A minibinder against malonyl-[acyl-carrier protein] O-methyltransferase

A proline in a surface loop marks this site on bacterial malonyl-[acyl-carrier protein] O-methyltransferase, just beyond a strand edge rich in lysine and arginine. The structures and binding effects described here, however plausible, are only computed predictions.

Target sequence: MDLLNPPRLDKSSIKKSFERAAKSYDHAAILEEEVLNRLLDRLQYIRLQPATVIDIGCGTGKALNSLQKTYPKSKIVSLDLAYSMLRQARSRYGLLRKKRIVNADMESMPFADDSFDLLFSNLALQWVDDLSGTFREFTRIGRSGSLLMFTTFGPDTLKELRESWLEIDRNPHVHQFIDMHDIGDAMMVAGFSQPVVDAETIRLEYPEFRQIFEDLKNTGAGNAEKNRSKGLMTPAKLRRLEQSYRQLGYKGDKFIASYEVVYGHAWLP

Starting binder: MADWDLEIRYEKDPDRARIEIELEDDDGKVTIIIEDLNDEEHRRAARELNQALTEALEAFFDELAERR

Predicted complex (target, then binder):
Amino acid sequence: MDLLNPPRLDKSSIKKSFERAAKSYDHAAILEEEVLNRLLDRLQYIRLQPATVIDIGCGTGKALNSLQKTYPKSKIVSLDLAYSMLRQARSRYGLLRKKRIVNADMESMPFADDSFDLLFSNLALQWVDDLSGTFREFTRIGRSGSLLMFTTFGPDTLKELRESWLEIDRNPHVHQFIDMHDIGDAMMVAGFSQPVVDAETIRLEYPEFRQIFEDLKNTGAGNAEKNRSKGLMTPAKLRRLEQSYRQLGYKGDKFIASYEVVYGHAWLP
Amino acid sequence: MADWDLEIRYEKDPDRARIEIELEDDDGKVTIIIEDLNDEEHRRAARELNQALTEALEAFFDELAERR
Repeated sequence: MDLLNPPRLDKSSIKKSFERAAKSYDHAAILEEEVLNRLLDRLQYIRLQPATVIDIGCGTGKALNSLQKTYPKSKIVSLDLAYSMLRQARSRYGLLRKKRIVNADMESMPFADDSFDLLFSNLALQWVDDLSGTFREFTRIGRSGSLLMFTTFGPDTLKELRESWLEIDRNPHVHQFIDMHDIGDAMMVAGFSQPVVDAETIRLEYPEFRQIFEDLKNTGAGNAEKNRSKGLMTPAKLRRLEQSYRQLGYKGDKFIASYEVVYGHAWLP
Repeated sequence: MADWDLEIRYEKDPDRARIEIELEDDDGKVTIIIEDLNDEEHRRAARELNQALTEALEAFFDELAERR
């Protein structure tokens, strides 16, 4: 029962979910890897020679090889809230020299002001409790002239599942994601210069309804909100949910799950 | 050639915070703990101290590797 979830964040639950998922994370996170590749592609069009780079919310460290290839002279730091993710990231780093791993919450990081030239974060910001405070922490650790480059999920993410649950009960079962305009506003208030934010929808197709939940469970992206539904999922409720979902997100013998991916970047003056 | 691992752990508690800095290679390890960071001024200073200590540890282990 990897049920989804309420609007206020439970950081202990988030940490536990990612700790459980760390061992299988890379095998099940096809969407996250695709989004990472698209973010890295966008980064290739920006002329930057950073001395220091931080991968914020690095997970199992999939971005490291690409970042090192792009910036071979840079010091690269990998940060994640979940120690189990960092243990897997360390294994991925293998033959790399001078590994720099930080176990911390991105909302309060143990770095001095003006420490980094590139702040990179793929599908991690959706889990913060205070987005405005997080961007202020990013401006604090970012050096003048630094680049913030990130992705997160927007509010249309898992809309089929969210709407299906509304026909069953009024409890929050799906994480509530932040709109891209609010993200852009928060960046400007924090001091970033002329932020650029855009979005695309990626639709995943599943032959079977249960596979949607398997992806959410295997990525550790289940709902961590404090007012989340904690009631038992009965077989009858699950059948009602699937029947509701078939009216909203079933086409061509496949279940469709929508993911709104928000891409953002901005410079710190 | 230097082949070391740096790990920093930061635990934040509303009343108490702690930074643990660990650097190790195949032959040795140094751990530095900064704890009981009870207000924002101490936490701010500890972040600057963390940077200075980390740089010193990196330089120390780099020098050891060159002497091997």

The binder has 68 residues, so any higher number belongs to the target. Its first strand pairs with target residues Lys98 to Asn103, and its helix lies against the loop around Pro110. Each variant is made from the reference, the best design so far.

The first variant combines Trp4Met, Glu7Ser, Arg9Ala and Lys12Arg. Trp4 rests on the target's Lys98 and Arg100, Glu7 meets Tyr83 and forms a salt bridge with Arg90, Arg9 touches Asn103, and Lys12 grazes Ser108. Introducing these mutations is predicted to lower binding sharply. No reliable pose emerges, perhaps because the pairing strand gives up so much side-chain surface at once.

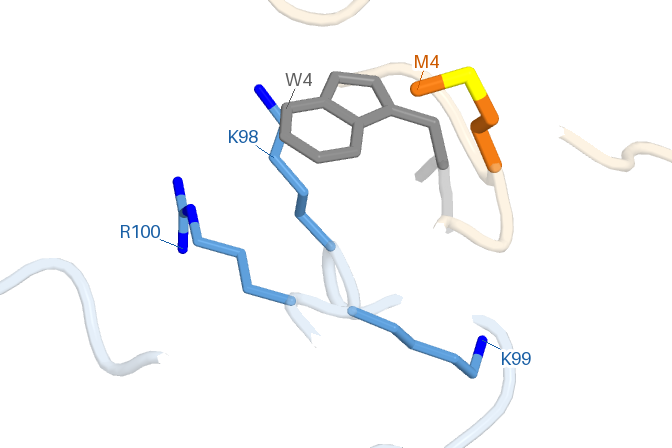
Trp4Met beside target Lys98, Lys99 and Arg100, with the old side chain gray, the new one orange and the target's residues blue. Each close-up shows one of several predicted models, with close polar atoms joined by dashes; only those that persist from model to model count as bonds in the text.

Glu7Asp and Glu58Gln alter acids that pair with the target's Arg90 and with its Lys75 and Arg100, respectively. Together they greatly decrease predicted affinity, and the binder's placement becomes uncertain. Aspartate has less reach and glutamine has no charge, so either could weaken a salt bridge.

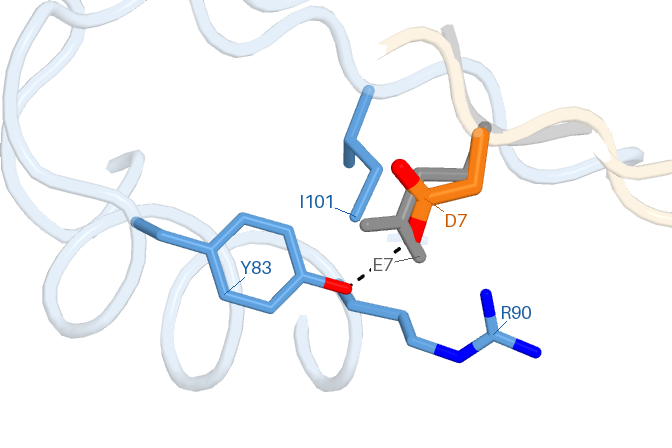
Glu7Asp with target Tyr83, Arg90 and Ile101.

Asp5Tyr, Arg9Phe, Glu48Lys and Gln51Met come together. Asp5 forms a salt bridge with target Lys99, Arg9 touches Asn103, and the helix residues Gln51 and, faintly, Glu48 meet Ala112. The computed outcome against the reference is a large loss. The binder shifts: Tyr5 lies on Arg90 and Lys99, Phe9 stays on Asn103, Met51 adds Phe111, and Arg47 hydrogen-bonds to the Met109 backbone. These contacts apparently cannot offset the missing salt bridge and the reduced negative charge.

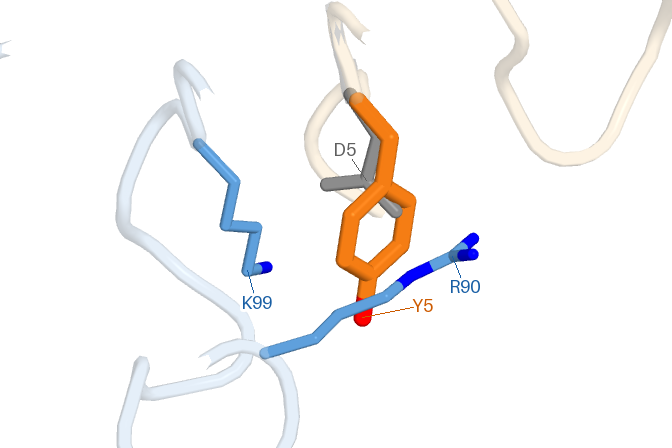
Asp5Tyr with target Arg90 and Lys99.

Asp3Ser changes a loop residue that only brushes the target's Leu96 and Arg97, while Asp5Glu lengthens the acid paired with Lys99. The pair seems to enhance predicted affinity and becomes the reference. Ser3 hydrogen-bonds to the Arg97 backbone, and Glu5 moves its salt bridge to Arg90 while lying against Lys99 and Ile101. Binder Trp4 gains a backbone bond to Arg97, and Arg9 reaches Tyr83. The strand is probably better anchored, though the credit cannot be divided between the mutations.

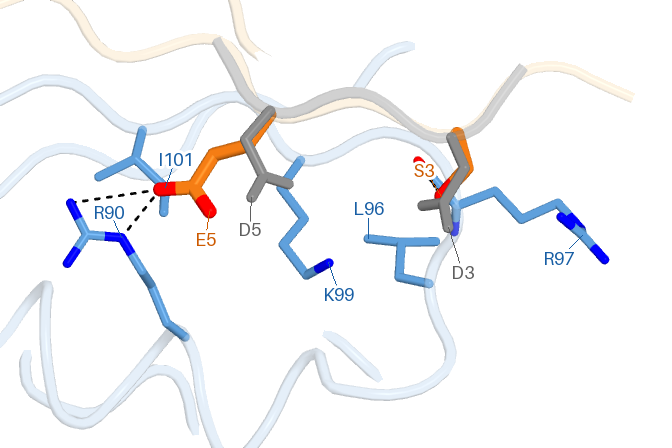
Asp5Glu and Asp3Ser with target Arg90, Leu96, Arg97, Lys99 and Ile101.

Another variant carries Ser3Asp, Ile8Val, Glu48Arg and Asn50Ala. Ser3 and Asn50 bond to the target backbone at Arg97 and Pro110, Ile8 covers Val102 and Pro110, and Glu48 skims Ala112. This variant loses affinity in the model. Both side-chain hydrogen bonds disappear, Val8 keeps its strand pairing but falls short of Pro110, and Glu5 leaves Ile101. A looser hold at both ends of the site is the likely cause.

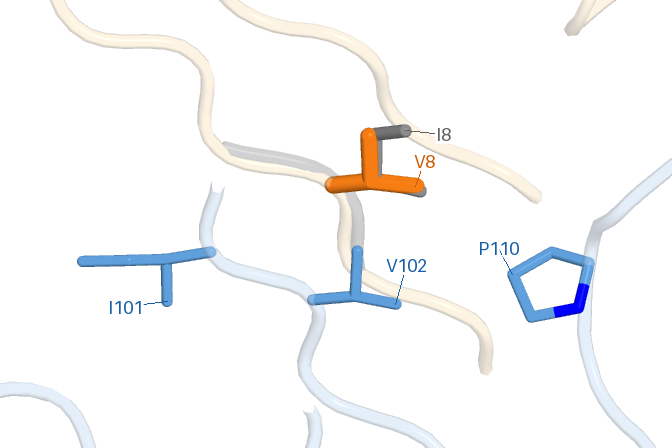
Ile8Val with target Ile101, Val102 and Pro110.

Glu5Gln, Arg9His, Arg47Trp and Glu58Ala are tried together. Both glutamates form salt bridges, Arg9 touches target Tyr83 and Asn103, and Arg47 lies on Pro110 and Phe111, near the like-charged Arg140. Introducing the set is expected to lower binding severely. The model cannot settle on a pose, so any relief of repulsion at Arg140 is plausibly outweighed by neutralizing the acids.

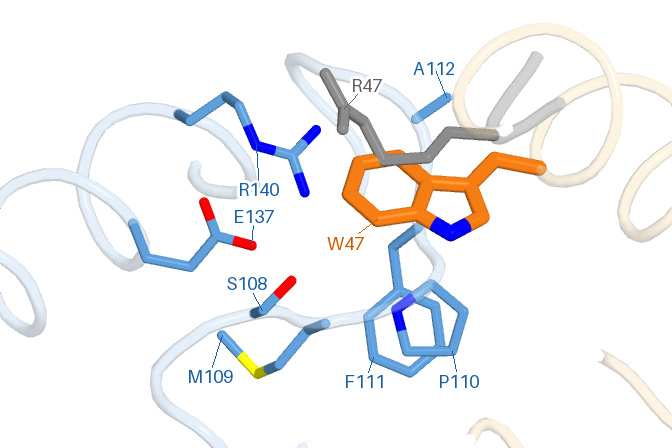
Arg47Trp with target Ser108 to Ala112, Glu137 and Arg140.

Glu5Met, Arg47His, Glu48His and Glu58Tyr replace the same salt-bridging acids, along with the helix residues beside target Pro110 and Ala112. They decrease computed affinity by a wide margin, leaving no dependable complex. Methionine and tyrosine can lie along basic side chains but cannot balance their charge, which may be the problem.

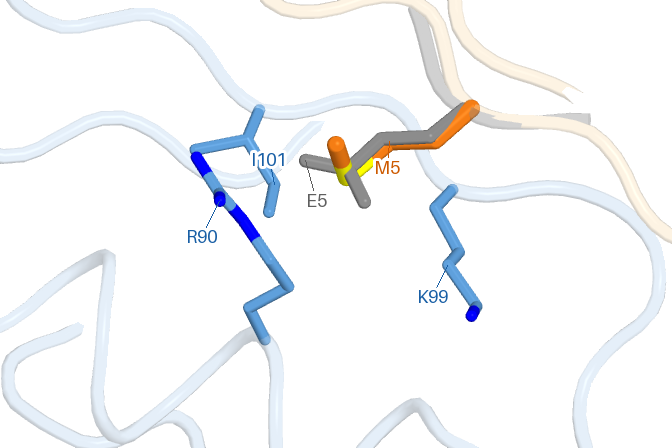
Glu5Met with target Arg90, Lys99 and Ile101.

Met1Gln, Leu6Glu, Glu7Asp and Tyr10Leu run along the binder's N-terminal stretch. Met1 touches target Arg97, Leu6 rests on Arg100, Glu7 bonds to Tyr83 and Arg90, and Tyr10 spreads over Ala104 and Ser108 to Pro110. The predicted outcome is a heavy loss, with no clear binding mode. A charge in place of Leu6 and the removal of the broad tyrosine ring could each disturb packing.

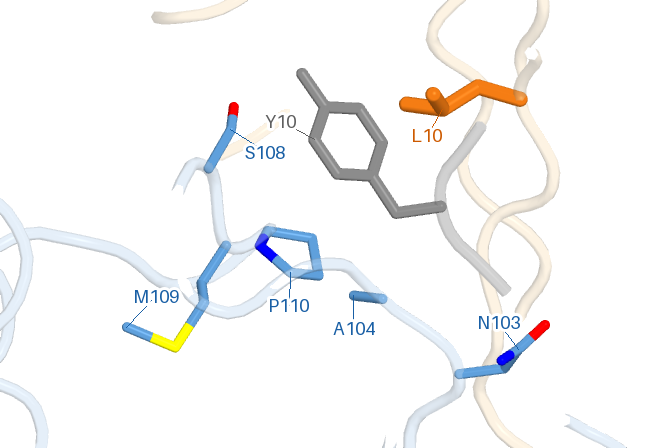
Tyr10Leu, laid onto the earlier design's pose, with target Asn103, Ala104, Ser108, Met109 and Pro110.

Arg9Tyr changes the residue on target Tyr83 and Asn103, and Glu58Asp shortens the acid between Lys75 and Arg100. The pair seems to diminish modelled affinity greatly, and the pose is unresolved. Since the acid is retained, reach may matter at position 58, although Tyr9 could equally be responsible.

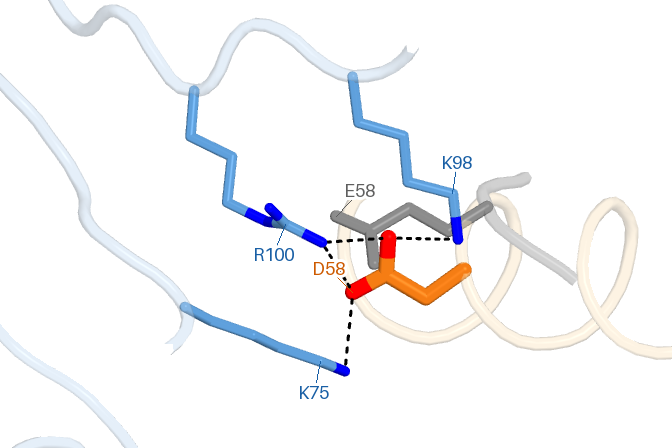
Glu58Asp with target Lys75, Lys98 and Arg100.

Glu5Lys and Glu58Gln act on the partners of target Arg90 and of Lys75 and Arg100. This variant loses much of its predicted affinity and has no trustworthy pose. Reversing one charge and erasing another probably suits this basic surface poorly.

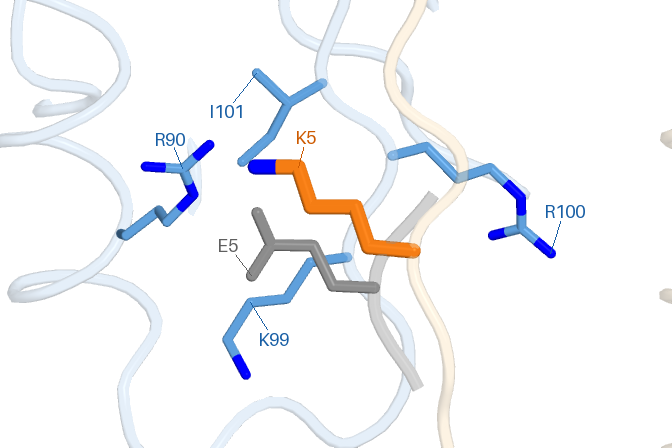
Glu5Lys, laid onto the earlier design's pose, with target Arg90, Lys99, Arg100 and Ile101.

Ser3Tyr, Glu5Asp, Glu48His and Glu58Tyr affect the hydrogen bond to target Arg97, the salt bridge to Arg90, a light touch on Ala112, and the bridges to Lys75 and Arg100. Introducing them is predicted to lower binding steeply, with no definite placement. The starting design docks with Asp5, so the other mutations are likelier causes.

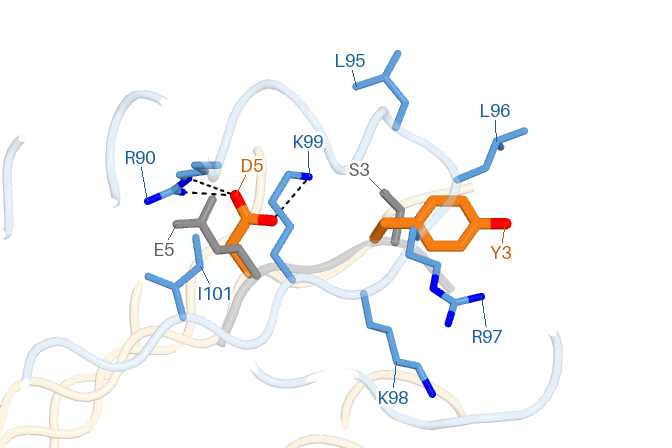
Glu5Asp and Ser3Tyr with target Arg90, Leu95 to Lys99 and Ile101.

Ile19Leu, Ile33Val, His42Lys and Thr54Val lie mostly away from the interface, and only Ile19, on the second strand, steadily touches the target, at Pro110. The mutations increase predicted affinity and pass into the reference. Leu19 now scarcely reaches Pro110, and the other three still make no lasting contact. Binder Lys12 settles on Asp105 and Ser108, while Tyr10 leaves Met109. The contacts do not readily explain the gain, which might come from packing within the binder.

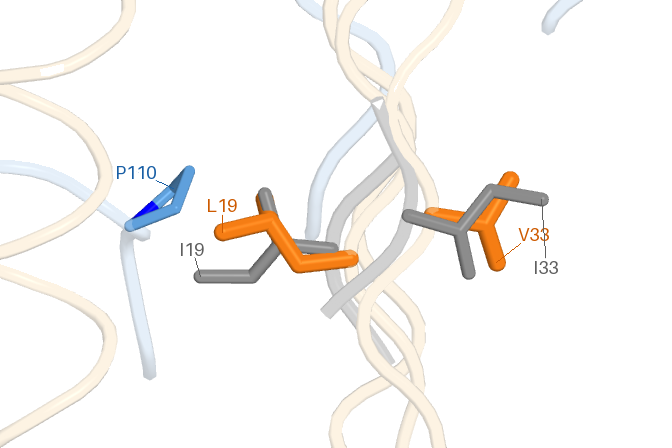
Ile19Leu and Ile33Val with target Pro110.

Trp4Thr and Asn50Ile replace the ring on target Lys98 and Arg100 and the amide bonded to the Pro110 backbone. The computed outcome against the updated reference is a large loss. Thr4 keeps only its backbone pairing with Lys99, and Ile50 touches Pro110, as does Ile8, but the hydrogen bond is gone. Ser3 loses its bond to Arg97, Tyr10 leaves Ala104, and Lys12 leaves Asp105. Extra nonpolar contact at the proline apparently cannot replace these anchors.

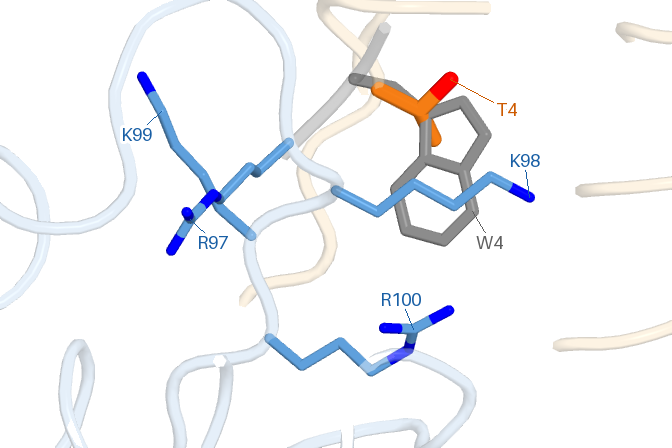
Trp4Thr with target Arg97 to Arg100.

Arg9Ile and Asn50Gly change the side chains on target Tyr83 and Asn103 and at the Pro110 backbone. They seem to diminish predicted affinity drastically, and no convincing pose remains. Isoleucine lacks arginine's reach, while glycine lacks the amide and may loosen the helix.

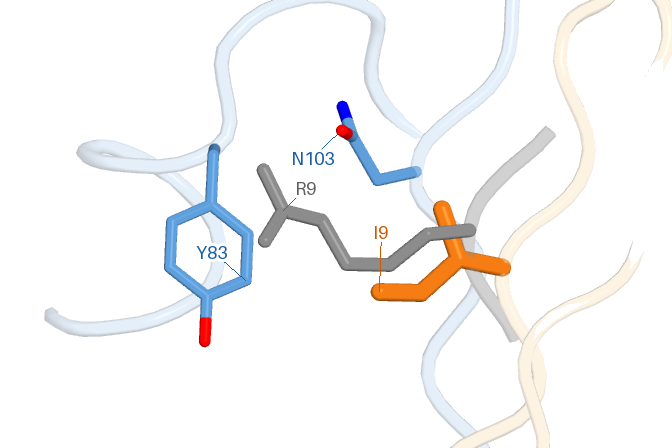
Arg9Ile, laid onto the earlier design's pose, with target Tyr83 and Asn103.

Ile8Phe and Arg9Glu alter strand neighbors that touch target Val102 and, on the other face, Tyr83 and Asn103. This variant loses a great deal of modelled affinity and cannot be placed reliably. The ring may crowd Val102, and an added acid may help only where it has a basic partner.

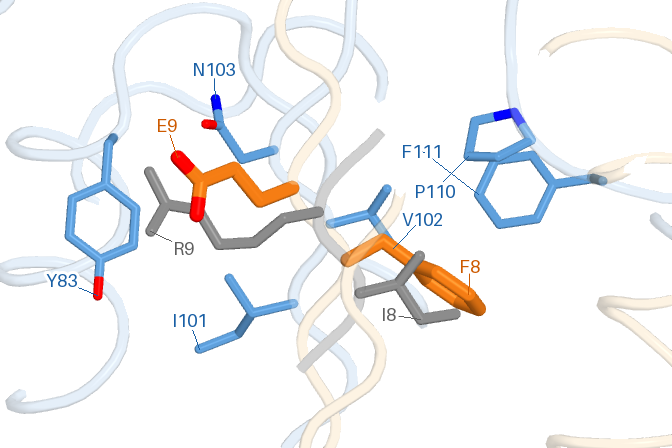
Ile8Phe and Arg9Glu with target Tyr83, Ile101 to Asn103, Pro110 and Phe111.

Leu19Pro and Asn50His both sit by target Pro110, which Leu19 brushes and Asn50 hydrogen-bonds. Introducing them is expected to lower binding markedly, and the complex is left undefined. Proline could disrupt the binder's sheet, and histidine may not reproduce the amide's geometry.

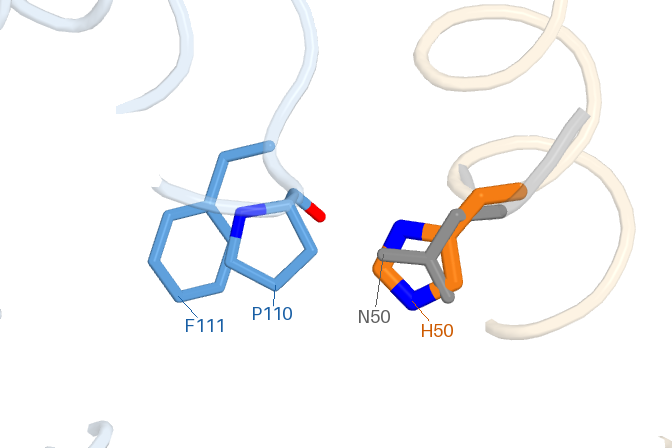
Asn50His with target Pro110 and Phe111.

The best design overall carries Asp3Ser, Asp5Glu, Ile19Leu, Ile33Val, His42Lys and Thr54Val. It is predicted to bind better than the start, with a confidently modelled interface.

Final binder: MASWELEIRYEKDPDRARLEIELEDDDGKVTIVIEDLNDEEKRRAARELNQALVEALEAFFDELAERR

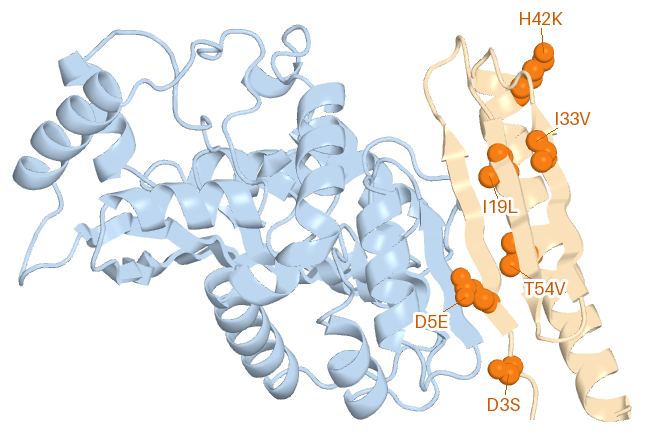
The final complex, with the target pale blue, the binder pale orange and side chains that differ from the start as orange spheres.

The predictions favor a binder strand that pairs with the target from Arg97 to Asn103, with acids placed against the surrounding basic residues: Glu5 and Glu7 at Arg90, Glu58 at Lys75 and Arg100, and Asp62 at Lys98. Packing comes from a large ring at position 4, aliphatic side chains at 6 and 8, a long arginine at 9 and tyrosine at 10. Small polar side chains, Ser3 and Asn50, bond to the target backbone at either end.

The predictions argue against neutralizing or shortening the salt-bridging glutamates, shrinking Trp4, resizing Ile8, and replacing Arg9 or Asn50. Every variant changes several residues, so these preferences are inferred from combinations and none is established for a single position.